The target is the transcription and mRNA export factor SUS1 from Ogataea.

Target sequence: MSSQDIKARLEQELIASGKYQDIYNFLKIQLANSGWTEQFAELASETIAKTPESQDLRFVELVDKLQPQALSMVPDDVKARTLAKIKEFLDSVIE

Starting minibinder: MSRSSREIFRRLAEEYAESSGKTVEEVIEDIFDSFFDLMIKGGMAEYLIENNGFPPEEFPKVMR

Backbone model:
């Protein structure tokens, strides 16, 4: 089994165990508290208004268009807290 | 997390570290990298669904 196959199974187990959802819920709170949600709202509104083809954009295409800037807007401390959450979990299962 | 899920996860994480030649810290970083982009996409999608009326059925199910 390749290392990529093992990694995929590891990721699937994180999802199946419910830990992915726990980390995701944690991240959403951090994003809201940091002001990211308000910044994203502004970015999304401006992009939709400024894109003449916005009515032709599929939902996934709009998300993909916004994602690079939305990612860059995440504060470093939010990233660090999320990484720490993953690290807490992994330290508890890897001795 | 259930005892069986914890054991499966531990075994997979150990196998991944060994097969890839990675340390525990590198395994943690790989998991972070794999999921962070996905989680941000999920947050963006949820916002757009709730506030701009986008149809949830068009968003990939893995992202919620």
């Amino acid at each position: 089994m390749s290392s990529q196959d093992i990694k995929a199974r590891l990721e699937q187990e994180l999802i199946a165990s419910g830990k992915y959802q726990d980390i995701y819920n944690f991240l959403k709170i951090q994003l809201a508290n940091s002001g990211w949600t308000e910044q994203f709202a502004e970015l999304a509104s401006e992009t939709i208004a400024k894109t003449p083809e916005s009515q032709d954009l599929r939902f996934v295409e709009l998300v993909d268009k916004l994602q690079p800037q939305a990612l860059s807007m995440v504060p470093d401390d939010v990233k660090a807290r999320t990484l720490a959450k993953i690290k807490e979990f992994l330290d508890s299962v890897i001795e | 997390m259930s005892r069986s899920s914890r054991e499966i996860f531990r075994r997979l994480a150990e196998e991944y570290a060994e097969s890839s030649g990675k340390t525990v810290e590198e395994v943690i970083e790989d998991i972070f990298d794999s999921f962070f982009d996905l989680m941000i996409k999920g947050g963006m999608a949820e916002y757009l669904i709730e506030n701009n009326g986008f149809p949830p059925e068009e968003f990939p199910k893995v992202m919620r």

All structures and binding outcomes here are computed predictions, not measurements.

## Arginine at 38

What does L38→R do in the binder's second helix? It is predicted to be advantageous, and this variant becomes the working design. Leucine rests against the target's Y20, whereas arginine only grazes it, so the local contacts don't explain the gain.

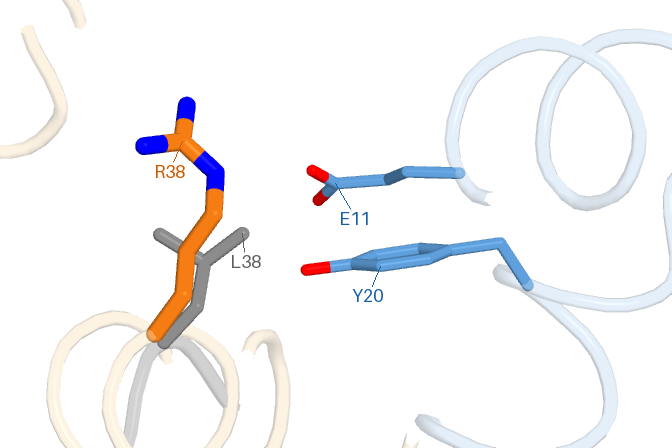
L38→R beside target E11 and Y20, with the old side chain gray, the new one orange and target residues blue. Only one of the repeated predictions is pictured each time, with dashes for its possible hydrogen bonds; the text counts only contacts that most of the models share.

## Tryptophan at 45

How does A45→W fare? It is predicted to be severely damaging. Alanine touches the target's F59; tryptophan also reaches V63, and the binder shifts position. The large ring probably doesn't fit where the helix lies so close to the target.

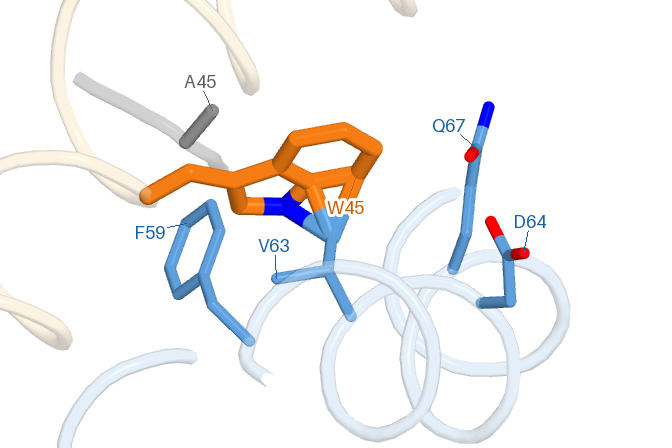
A45→W with target F59, V63, D64 and Q67.

## Positions 31, 55 and 62

What about combining I31→M, P55→Y and V62→W? Together they are predicted to be damaging. Methionine adds the target's L14 to an existing L10 contact, but loop residue 55 leaves target F59, and residue 62 leaves F59, V60 and V63. Those hydrophobic losses may outweigh the gain.

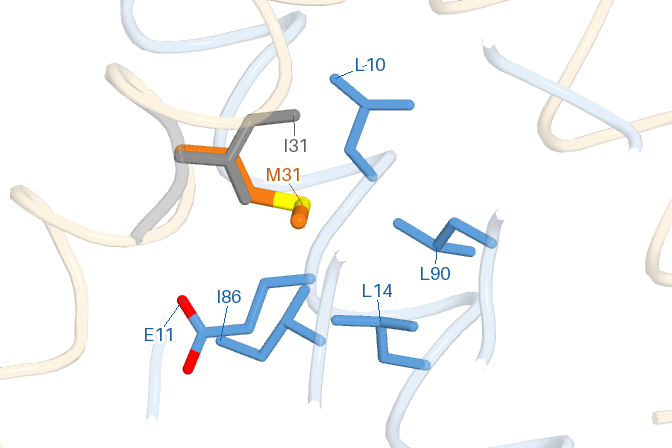
I31→M among target L10, E11, L14, I86 and L90.

## Positions 29 and 43

Do E29→Q and G43→T matter? They are predicted to be tolerated, leaving the working design unchanged. Glutamine gives up a salt bridge to the target's K87. Threonine keeps the backbone hydrogen bond to target Y24 and adds contact with L31 and W36, so the effects may cancel.

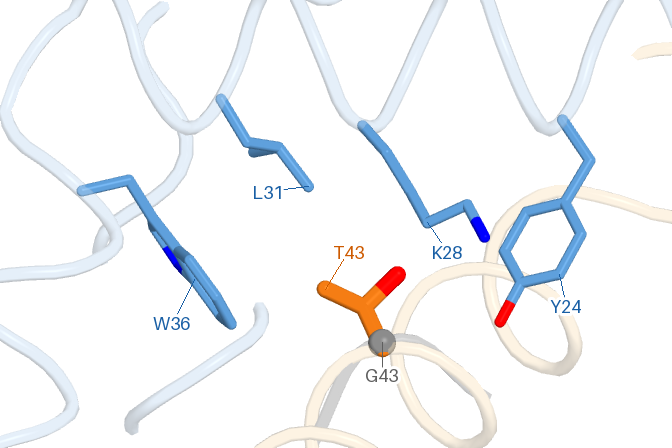
G43→T near target Y24, K28, L31 and W36.

## Positions 44 and 55

What follows from M44→T with P55→V? This pair is predicted to be highly damaging. Methionine nestles among the target's W36, F40, V63, L66, Q67 and A70; short, polar threonine retains only F40. Underfilling that largely hydrophobic pocket is a plausible cause, though residue 55 also loses target F59.

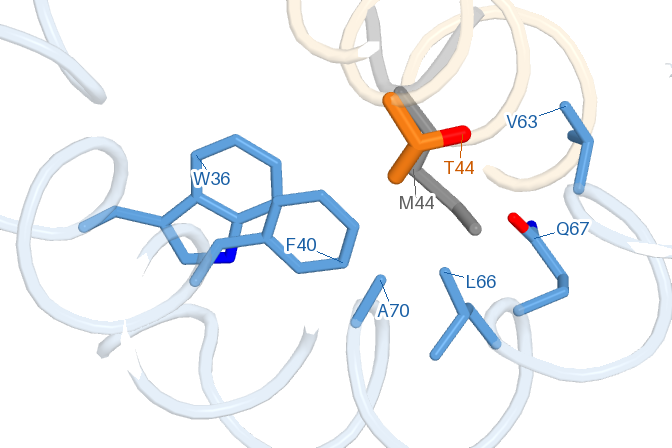
M44→T amid target W36, F40, V63, L66, Q67 and A70.

## Methionine at 36

How does F36→M compare? It is predicted to be damaging. Both side chains touch the target's L27, L71 and V74, but methionine trades K79 for L31 and W36, and the binder moves. A rigid aromatic ring may seat the helix better than a flexible chain.

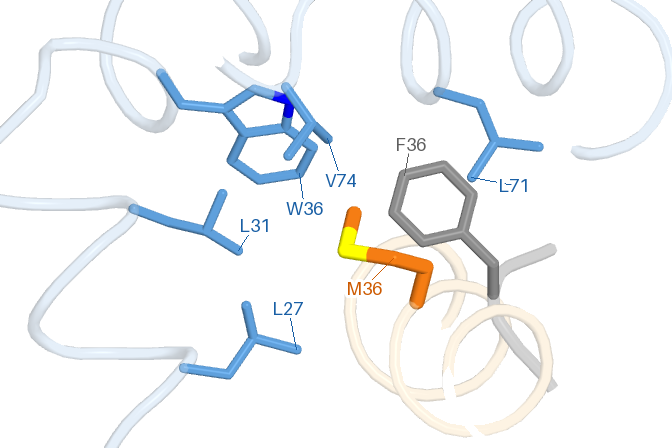
F36→M with target L27, L31, W36, L71 and V74, the old binder overlaid on the new pose.

## Positions 35 and 44

What happens with F35→S and M44→I? The model predicts a damaging effect. Serine is too short to preserve phenylalanine's packing against the target's E11, L14 and Y20, while isoleucine keeps all of methionine's target partners except W36. Either loss could contribute.

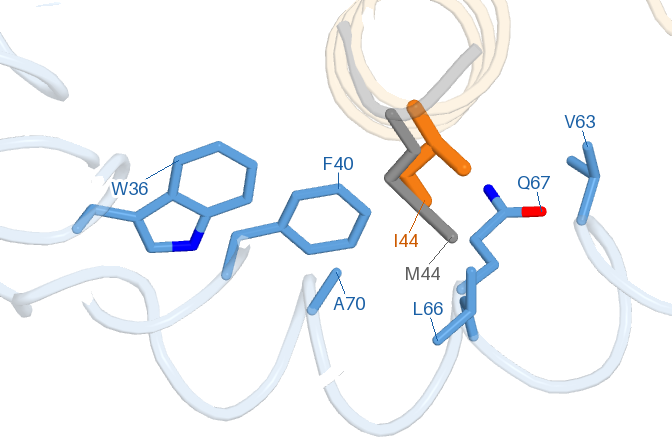
M44→I with target W36, F40, V63, L66, Q67 and A70.

## Positions 28 and 39

What do I28→W and M39→K do to the working design? They are predicted to be strongly damaging. Binder residue 28 touches the target's L90 either way. Lysine keeps target Y20 and Y24 but loses I23 and L27, suggesting that a charged tip suits this greasy patch poorly, though tryptophan's bulk could also contribute.

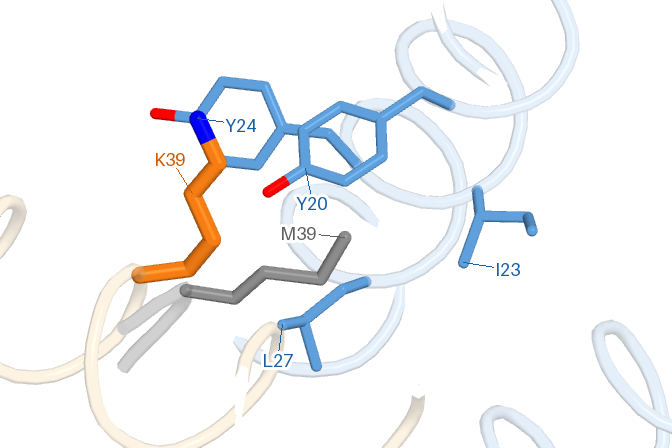
M39→K against target Y20, I23, Y24 and L27.

## Positions 32, 35 and 44

What if F32→T and F35→Q accompany M44→I? The trio is predicted to be advantageous and joins L38→R in the working design. Threonine keeps the target's L83 and I86 but releases K79 and T82. Glutamine retains target E11, L14 and Y20 and adds I86, perhaps supplying the reach that serine lacks. Isoleucine has the same partners as in the variant with F35→S, so the difference between the two points to binder positions 32 and 35.

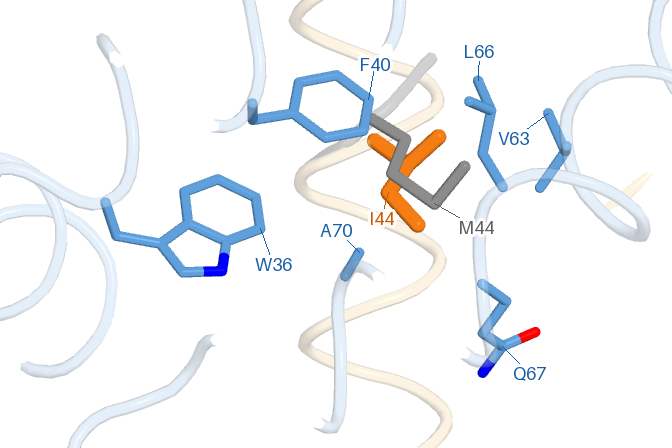
M44→I surrounded by target W36, F40, V63, L66, Q67 and A70.

## Glutamate at 9

How does the binder's first helix respond to F9→E? The substitution is predicted to be tolerated, but isn't kept. Glutamate still meets the target's L10, E13 and V93, exchanging L90 and I94 for L14. An aromatic ring appears dispensable here.

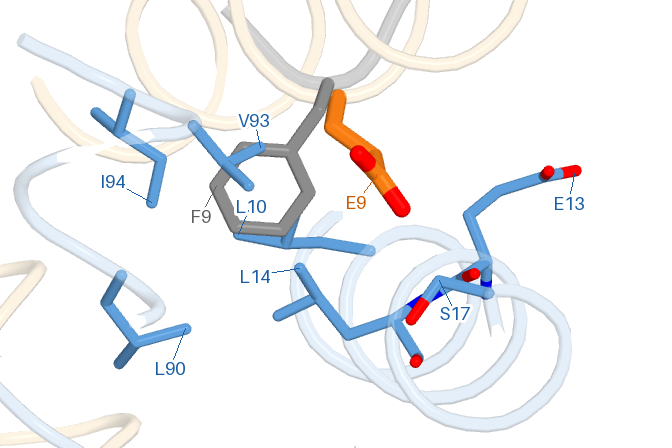
F9→E with target L10, E13, L14, S17, L90, V93 and I94.

## Positions 25, 29 and 49

Where do E25→R, E29→S and I49→F lead? The set is predicted to be damaging. None of the new side chains holds a lasting contact. Binder E25's salt bridge to target K87 disappears, as does I49's contact with target F59, and either could matter.

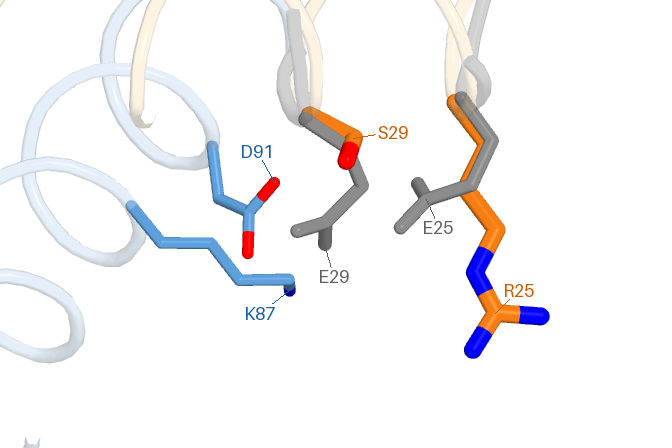
E25→R and E29→S with target K87 and D91.

## Isoleucine at 32

What does T32→I change? It is damaging in the prediction. Isoleucine keeps the target's L83 and I86 and adds K87 and L90, yet the binder's first helix loses contacts with target I6, L10 and E13. Extra bulk here may cost fit elsewhere.

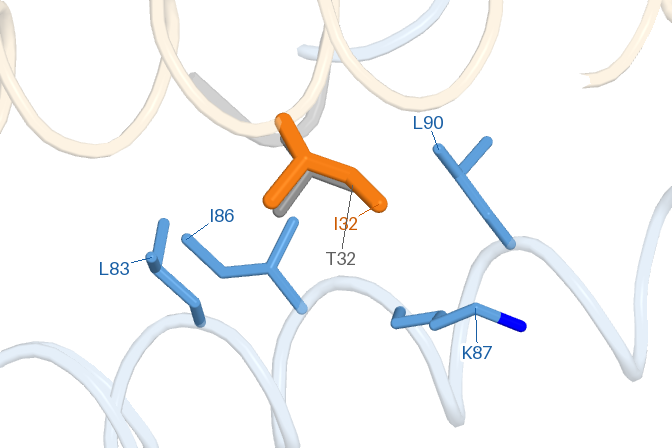
T32→I beside target L83, I86, K87 and L90.

## Valine at 40

Does I40→V make a difference? It is predicted to be tolerated, and the working design keeps isoleucine. The shorter valine holds the target's L71 while losing A70 and V74, suggesting those contacts contribute little from this position.

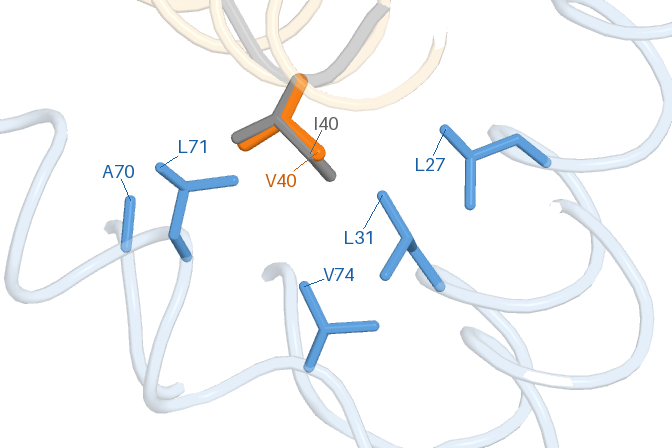
I40→V among target L27, L31, A70, L71 and V74.

## Positions 5 and 20

What comes of S5→R and S20→K? The pair is predicted to be advantageous, and both are carried forward. Arginine forms a salt bridge with the target's E13 where serine had no stable partner. Residue 20 merely brushes target Q4 instead of S3. The charge pairing is the likelier explanation, though neither substitution is tested alone.

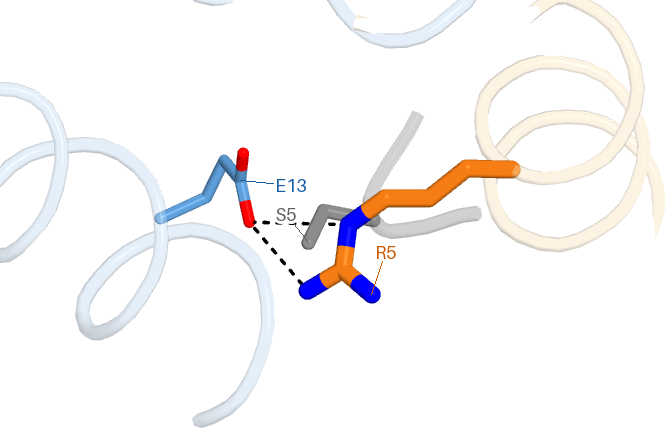
S5→R and target E13, with the old binder overlaid on the new pose.

## Positions 5, 37 and 45

How do R5→H, D37→P and A45→L play out? Heavy damage is predicted. Histidine loses the bridge to target E13, and leucine swaps target F59 for V63. Proline preserves contacts with target Q67 and L71 but may strain the helix, since it lacks a backbone hydrogen bond donor.

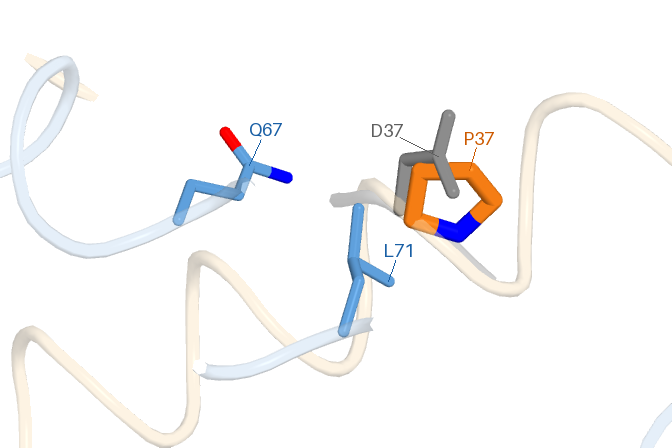
D37→P next to target Q67 and L71.

## Positions 19 and 33

What is the effect of S19→R with D33→E? They are predicted to be damaging. Both original residues only skim the target. Arginine now hydrogen bonds to the backbone of target M1 and touches I6, while glutamate settles against target L83. These added contacts don't explain the decline.

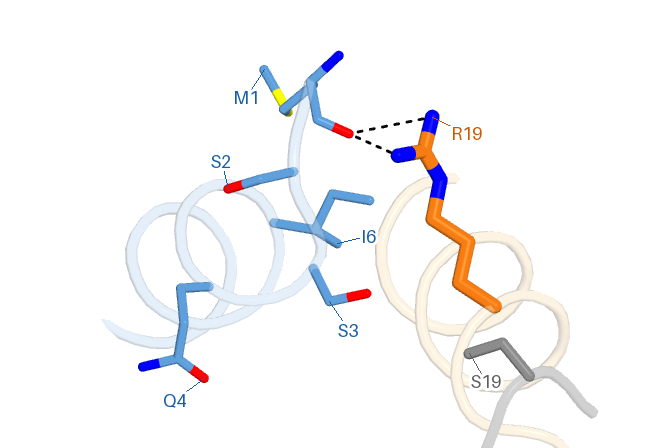
S19→R near target M1, S2, S3, Q4 and I6.

## Positions 40, 43 and 52

What about I40→V, G43→L and N52→Y? The combination is predicted to be tolerated and isn't adopted. Valine loses target A70, leucine adds packing against target Y24, L27 and K28, and tyrosine meets target I48 as asparagine does. Position 43 seems to have room to spare.

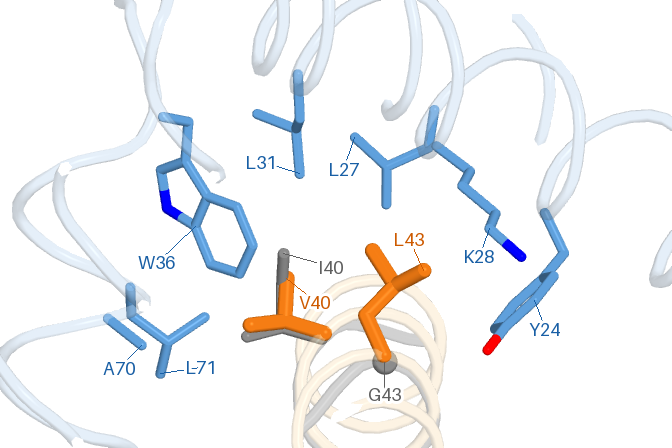
I40→V and G43→L with target Y24, L27, K28, L31, W36, A70 and L71.

## What SUS1 wants from a binder

The best design carries S5→R, S20→K, F32→T, F35→Q, L38→R and M44→I. It is predicted to be far better than the start, with a confidently modelled interface.

Final sequence: MSRSRREIFRRLAEEYAESKGKTVEEVIEDITDSQFDRMIKGGIAEYLIENNGFPPEEFPKVMR

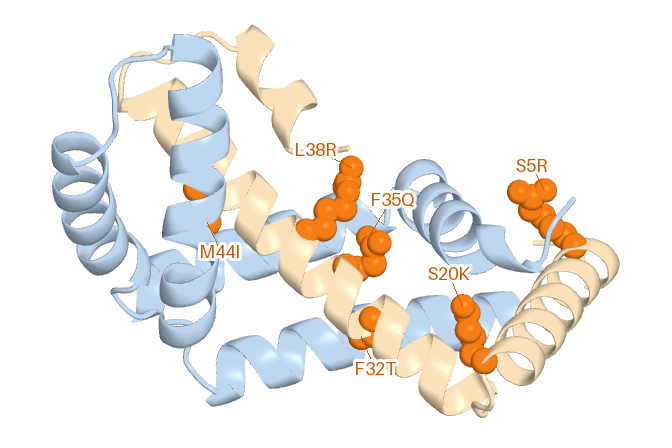
The final complex, with the target pale blue, the binder pale orange and side chains that differ from the start as orange spheres.

The predictions favor a long helix laying hydrophobic side chains against the target: aromatic F36 by target L27, L71 and V74, uncharged M39 by target I23 and L27, and isoleucine or methionine at 44 by target F40 and L66. Small A45 sits against target F59, which binder I49 and V62 also cover.

Around this core, they favor threonine at 32 together with glutamine at 35, and arginines at 5 and 38, which in the final model pair with target E13 and E11. Binder positions 9, 40 and 43 allow some variety.

They argue against bulk at 45, methionine at 36 and isoleucine at 32. Less certainly, because these come in combinations, they disfavor charge at 39, a short polar residue at 44 and proline at 37.